An exposed protein surface that mixes charged side chains with small, uncharged ones poses a chemical problem: a binder must replace the water around polar groups while finding little greasy surface to bury. Here an antibody Fv faced such a site on a bacterial VOC domain-containing protein. All structures and substitution effects came from computation, not experiment.

Target: MHKVEHIGIAVKDLASANELFSKLLHTKPYKTETVESEAVSTSFFAVGDTKIELLEATAPDSAIAKFIEKRGEGIHHIA

Starting Fv: VH: QVQLQHSGGGLEQPGGSLRISCAASGFDIEDHFISWVRQAPGKGLQWVSTIKVKSGFTHYADSVRGRFTVSRDTSKNMVYLQMNSLRVEDTALYYCVKWQVGGDFWGQGTLVTVSS VL: DIQMTQSPATLSVSPGETVTLSCRASQSIDSSHAWYRHKAGQAPMILVSGASNRQSGAPARFSGSGYGTEFTLTITSLQSEDFAVYYCLQSRGGTFTFGQGTKVEVK

Computed backbone of the complex, before any changes:
């Protein structure tokens, strides 16, 4: 059996996305951090054995900013 | 048509304050990063500040950190630069810049002069 | 933080010549690099972003290359509007640093 351990989701605004996912998943993020070297802010939710990571770009050359400009919000990566 | 219209430039004394503005038309600033870039007379380009309009994340050059504040009003589609504790070296033509994949867009700039 | 050094500071050339401008970053910026042409009295014009991606308003005679710390702009067959100051820019990590500029002037 194959399972998803990690889903990274690009979002435009982390605060709004945290509220939405907290309601959908019935839990709060267990960690929120800003990684300046990667120009992102992230929030992490645990759903069973799966980690959901929400990512917001904090600078225009972020991979997340480029992703959103081309594709909008959505799943950026799965592992 | 995308336009970035500047206002608020002028003359101030050292230690004074001034707010300059950038009004956007032809696009919503909420979906973009907007920067201020300046050029002092006879000098090169210098980045000053960037704001991610939607979330309000900001970045500042070391030379202005603690003295300048970038902000926005999405209802008016405007970005502001509040400049406090002005110094003579802040004298420059100030541009606002819209960043985007494939290019950027620069306004025409507004002149700020700081002298005694 | 990251310093951007351009060379030469001034370049005296004739119309129709081909020139190469250089830009060096003090640390790796991968490809987060851009070139601008700035003519007096006008807003700066982006020519190349991502080190090598020529922008839609930039004439085909402009080409950029580089990765890491070394970047170049080549201008083939210089035109009258190309006598201007050229800036390189790093944009890694949410901060921006311009080089000091290269002035291209008529001989």
């Amino acid at each position: 059996m194959h399972k998803v351990e990690h889903i990274g989701i690009a979002v435009k605004d982390l605060a709004s996305a945290n509220e939405l996912f907290s309601k959908l998943l019935h839990t709060k993020p267990y960690k929120t951090e800003t990684v300046e070297s990667e120009a992102v802010s992230t929030s992490f939710f645990a759903v069973g054995d799966t980690k959901i990571e929400l990512l917001e770009a904090t600078a225009p050359d972020s991979a997340i900013a480029k992703f959103i400009e081309k594709r909008g919000e959505g799943i950026h990566h799965i592992a | 048509q995308v336009q970035l219209q500047h206002s608020g430039g002028g003359l101030e004394q050292p230690g004074g304050s001034l707010r300059i503005s950038c009004a956007a038309s032809g696009f919503d600033i909420e979906d973009h990063f907007i920067s201020w870039v300046r050029q002092a007379p006879g000098k090169g380009l210098q980045w000053v500040s960037t704001i991610k309009v939607k979330s309000g994340f900001t970045h500042y050059a070391d030379s202005v950190r603690g003295r300048f504040t970038v902000s926005r009003d999405t209802s008016k589609n405007m970005v502001y630069l509040q400049m406090n504790s002005l110094r003579v070296e802040d004298t420059a033509l100030y541009y606002c810049v819209k960043w985007q994949v494939g290019g950027d867009f620069w306004g025409q700039g507004t002149l700020v002069t700081v002298s005694s | 933080d990251i310093q951007m050094t351009q060379s030469p500071a001034t370049l005296s050339v004739s119309p129709g010549e081909t020139v190469t401008l250089s830009c060096r970053a003090s640390q790796s910026i991968d490809s987060s690099h851009a070139w601008y042409r700035h003519k007096a009295g006008q807003a700066p014009m982006i020519l190349v972003s991502g080190a090598s991606n020529r922008q839609s308003g930039a004439p085909a005679r402009f080409s950029g290359s580089g990765y890491g710390t070394e970047f170049t702009l080549t201008i083939t067959s210089l035109q009258s509007e190309d006598f201007a100051v050229y800036y390189c820019l790093q944009s890694r990590g949410g901060t921006f640093t311009f080089g000091q500029g290269t002035k291209v002037e008529v001989k």

HC and LC mark the antibody's heavy and light chain residues, numbered sequentially along each chain; unprefixed residues are the target's. Each mutant was built on and compared with the baseline, the best design up to that point.

## Mutant 1

Asparagine in place of HC Asp31, histidine for HC Ser55, isoleucine for HC Val101 and proline for LC Gly93 were together computed to be strongly unfavorable. HC Ser55 had hydrogen-bonded to Glu56, and HC Val101 had contacted Glu69. No reliable binding arrangement emerged, leaving the cause unresolved.

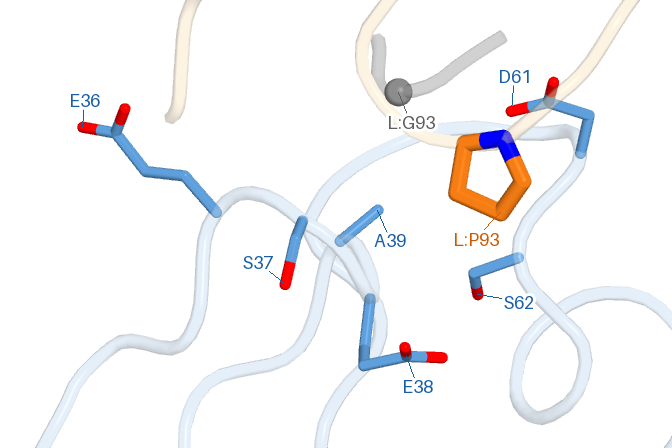
Proline replacing LC Gly93 near Glu36, Ala39 and Asp61, with the old residue gray, the new orange and the target blue. Throughout, dashed lines are the polar contacts of just the one model drawn; the text counts only contacts that most of the models share.

## Mutant 2

Isoleucine in place of HC Phe57 was computed to be favorable and entered the baseline. The CDR-H2 ring had rested against Glu56 and Thr58, whereas isoleucine touched only Thr58. A smaller, branched side chain may have fitted more comfortably there.

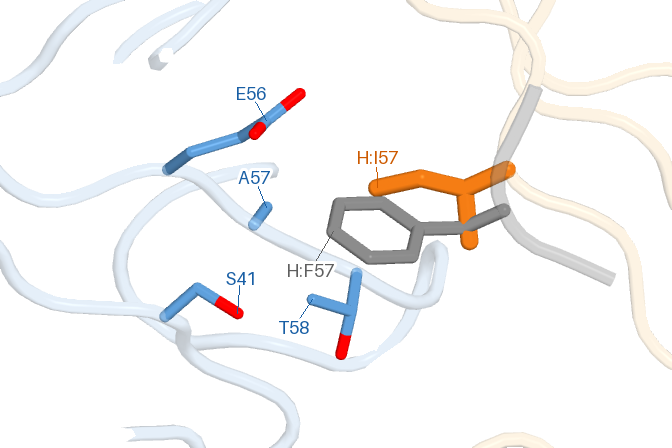
Isoleucine replacing HC Phe57 near Glu56 and Thr58.

## Mutant 3

With tryptophan in place of HC Phe33, arginine for HC Lys54 and leucine for LC Gly93, the result was computed to be favorable, and all three were kept. Tryptophan covered the same stretch as phenylalanine, Ala57 to Pro60, perhaps more fully. Arginine still lay against Lys12 and Asp13, despite sharing the lysine's positive charge. Leucine added packing against Ser37 and a backbone hydrogen bond to Asp61. These changes apparently outweighed lost contacts between HC Trp99 and Pro60 and between HC Val101 and Lys66.

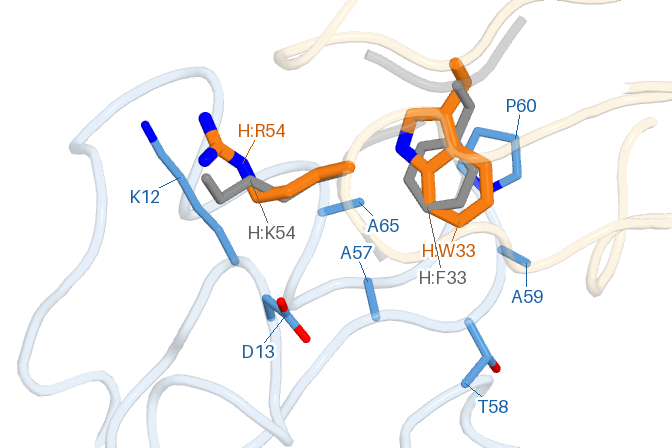
Tryptophan replacing HC Phe33 and arginine replacing HC Lys54, near Lys12, Asp13 and Ala57 to Pro60.

## Mutant 4

Serines in place of HC Lys52 and HC Arg54, with asparagine for LC Gly94, were computed to be highly unfavorable. The complex could not be modelled reliably. HC Lys52 had formed a salt bridge with Glu56 and hydrogen bonds to the backbones of Lys12 and Ala57, partners probably beyond serine's reach.

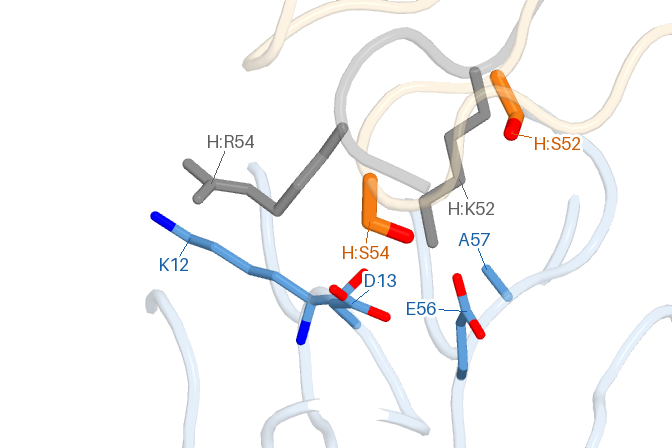
Serines replacing HC Lys52 and HC Arg54, overlaid on the earlier pose near Lys12 and Glu56.

## Mutant 5

Serine in place of HC Asp31, glutamate for HC Arg54 and methionine for LC Ser91 were computed to be unfavorable. Glutamate might seem a natural partner for Lys12, but it formed no salt bridge and lost the Asp13 contact. Serine gave up the baseline's salt bridge to Lys12, while methionine only grazed Asp61.

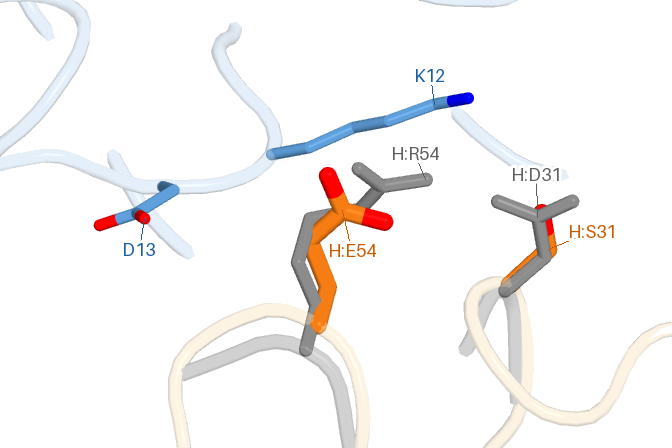
Glutamate replacing HC Arg54 and serine replacing HC Asp31, near Lys12 and Asp13.

## Mutant 6

CDR-L3 received tryptophan in place of LC Arg92, arginine for LC Gly94 and leucine for LC Phe96, a combination computed to be very unfavorable. No dependable structure resulted. Removing the ring that lay against Pro60, or crowding the loop, could have been responsible.

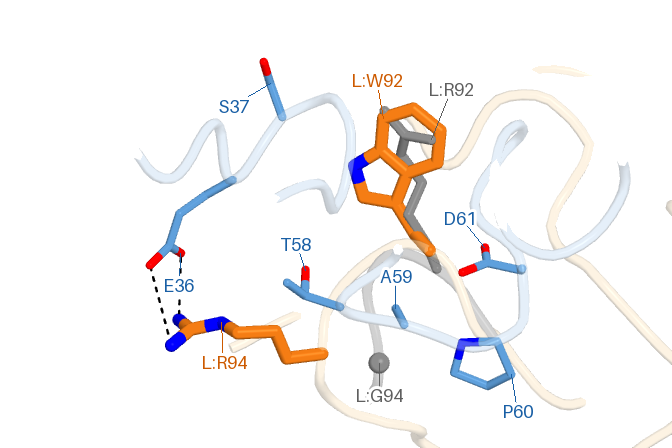
Arginine replacing LC Gly94 and tryptophan replacing LC Arg92, near Ser37, Pro60 and Asp61.

## Mutant 7

Valine in place of HC Ile57, threonine for LC Leu93 and methionine for LC Phe96 were computed to be unfavorable. Valine still reached Thr58, but threonine lost leucine's contacts with Ser37 and Asp61. Methionine scarcely met Pro60, suggesting that a flat aromatic face suited the proline ring better.

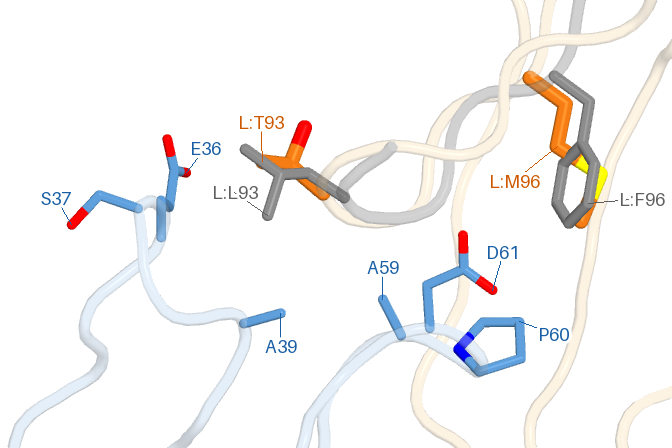
Threonine replacing LC Leu93 and methionine replacing LC Phe96, near Ser37, Pro60 and Asp61.

## Mutant 8

A mutant with lysines in place of HC Arg54 and LC Arg92, and serines for HC Val101 and LC Gly94, was computed to be unfavorable. HC Lys54 missed Asp13, and HC Ser101 traded packing against Glu69 for an extra hydrogen bond. The unchanged LC Leu93 also lost its hold on Ser37 and Asp61, possibly because its new neighbors altered the loop.

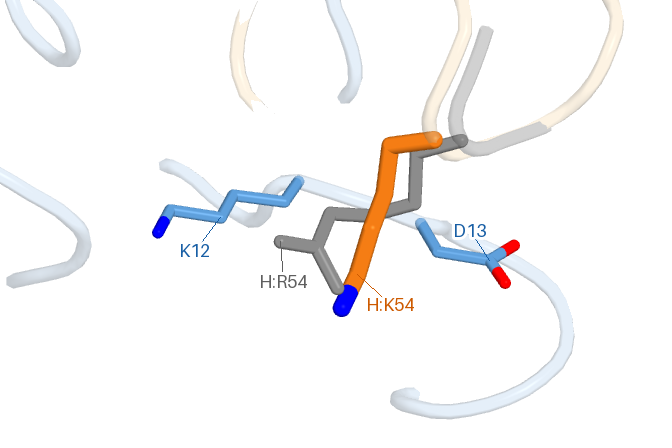
Lysine replacing HC Arg54 near Lys12 and Asp13.

## Mutant 9

Leucine in place of LC His33 was computed to be roughly neutral and was not retained. Neither residue made lasting contact with the target from this CDR-L1 position.

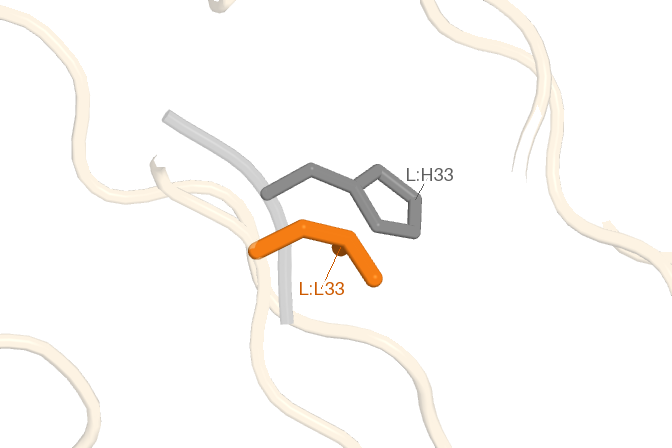
Leucine replacing LC His33, with no target residue nearby.

## Mutant 10

Threonine in place of HC Asp28, lysine for HC Gln100 and tyrosine for LC Ser32 were computed to be favorable, giving a new baseline. Tyrosine packed against Asp61 where serine had hydrogen-bonded. LC Ser91 gained a hydrogen bond to that aspartate as LC Leu93 lost one. The heavy chain substitutions made little contact, though their more positive charge may have suited this acidic site.

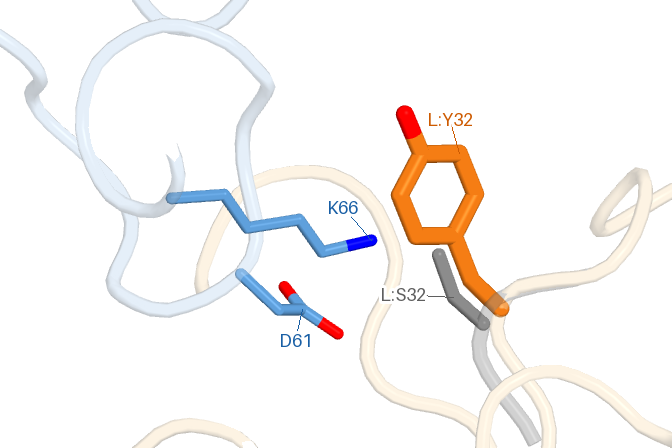
Tyrosine replacing LC Ser32 near Asp61 and Lys66.

## Mutant 11

Isoleucine in place of HC Glu30, lysines for HC Thr58 and LC Arg92, and threonine for LC Gly94 were computed to be favorable and carried forward. Only the new threonine touched the target, lightly, at Thr58 and Ala59, while LC Ser91 added packing against Asp61. These small differences did not clearly explain the gain.

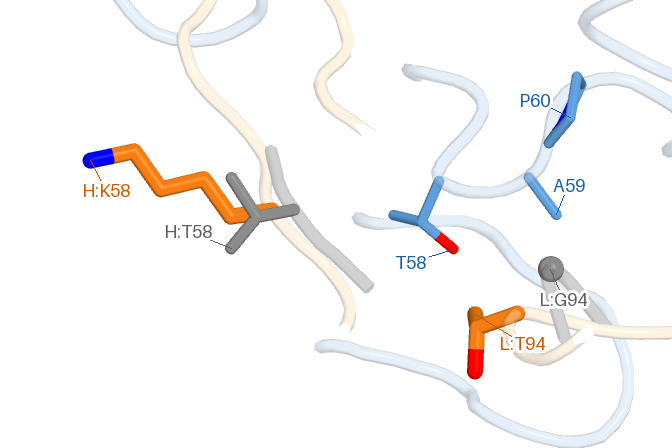
Threonine replacing LC Gly94 and lysine replacing HC Thr58, near the target's Thr58, Ala59 and Pro60.

## Mutant 12

Glutamine in place of HC Asp104, glutamate for LC Asp30 and leucine for LC His33 made little computed difference, so the baseline stood. None of these positions engaged the target steadily, before or after.

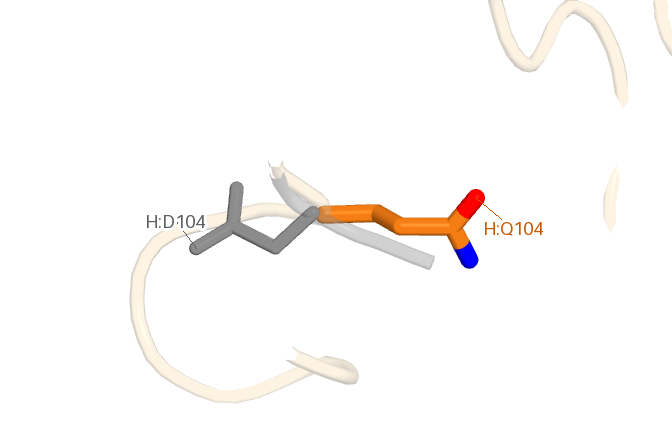
Glutamine replacing HC Asp104, with no target residue nearby.

## Mutant 13

Histidines in place of LC Tyr32, LC Ser91 and LC Leu93 were computed to be unfavorable. The first two both packed against and hydrogen-bonded to Asp61, and the third remained peripheral. The contacts offered no clear reason for the decline.

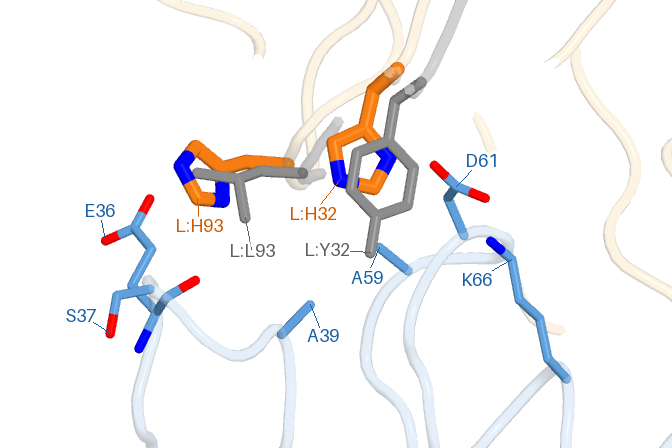
Histidines replacing LC Leu93 and LC Tyr32, near Ser37, Asp61 and Lys66.

## Mutant 14

With tyrosine in place of HC His32, phenylalanine for HC Ile34 and aspartate for LC Ser31, the computed effect was essentially neutral. Neither old nor new residues held any persistent target contact, and the baseline was unchanged.

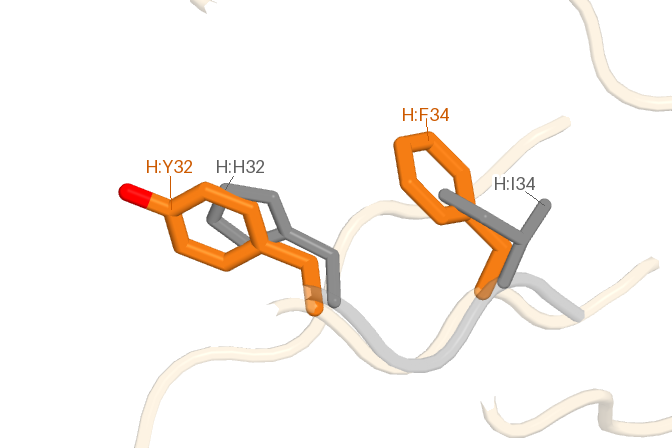
Tyrosine replacing HC His32 and phenylalanine replacing HC Ile34, with no target residue nearby.

## Mutant 15

Glycine in place of HC Lys52 was computed to be severely unfavorable. The Glu56 salt bridge and the hydrogen bonds to Lys12 and Ala57 vanished. The antibody shifted, separating HC Arg54 from Asp13 and HC Ile57 from Glu56, which it touched in this baseline. Made alone, this substitution pointed to the lysine as an anchor.

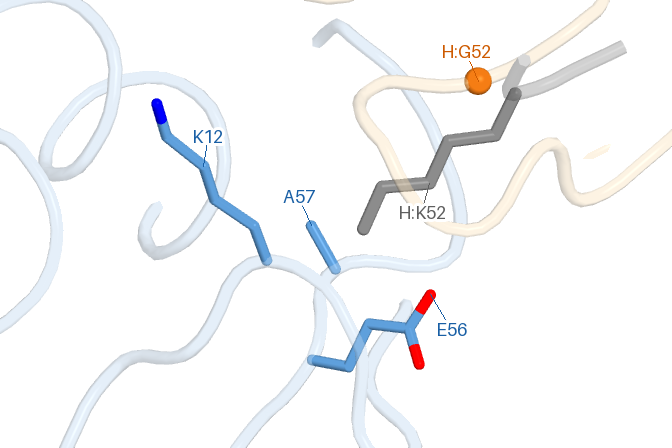
Glycine replacing HC Lys52 near Lys12, Glu56 and Ala57.

## The resulting design

Mutant 11, which also carried the substitutions of mutants 2, 3 and 10, was the best overall. It was computed to be far more favorable than the start, with a confidently modelled interface.

Final Fv: VH: QVQLQHSGGGLEQPGGSLRISCAASGFTIIDHWISWVRQAPGKGLQWVSTIKVRSGIKHYADSVRGRFTVSRDTSKNMVYLQMNSLRVEDTALYYCVKWKVGGDFWGQGTLVTVSS VL: DIQMTQSPATLSVSPGETVTLSCRASQSIDSYHAWYRHKAGQAPMILVSGASNRQSGAPARFSGSGYGTEFTLTITSLQSEDFAVYYCLQSKLTTFTFGQGTKVEVK

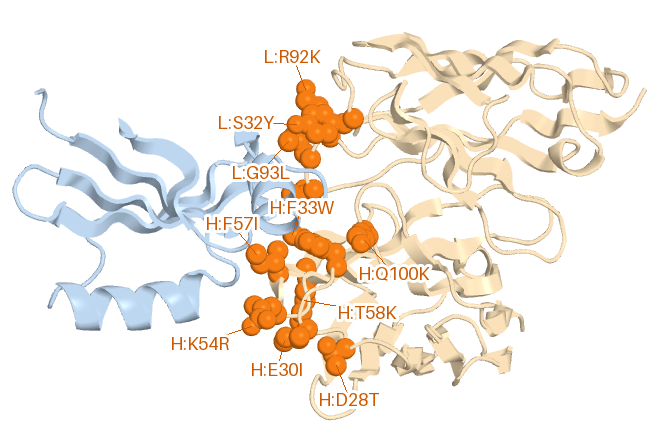
The final complex, with the target pale blue, the binder pale orange and the changed side chains as orange spheres.

The predictions favored a long, positive lysine at HC 52 to reach Glu56 and nearby backbone, and isoleucine over phenylalanine at HC 57 against Thr58. Other preferences were inferred from grouped substitutions: aromatic rings at HC 33 and LC 96 around Pro60, aspartate at HC 31 for Lys12, arginine at HC 54 beside Asp13, and LC Tyr32 with LC Ser91 around Asp61. HC Ser55 and HC His59 supplied hydrogen bonds to Glu56 and the Thr58 backbone, while HC Val101 lay against Glu69.

The predictions argued most directly against shortening HC Lys52, and more tentatively against removing the LC Phe96 ring or clustering histidines around Asp61. Substitutions confined to positions away from the target offered little.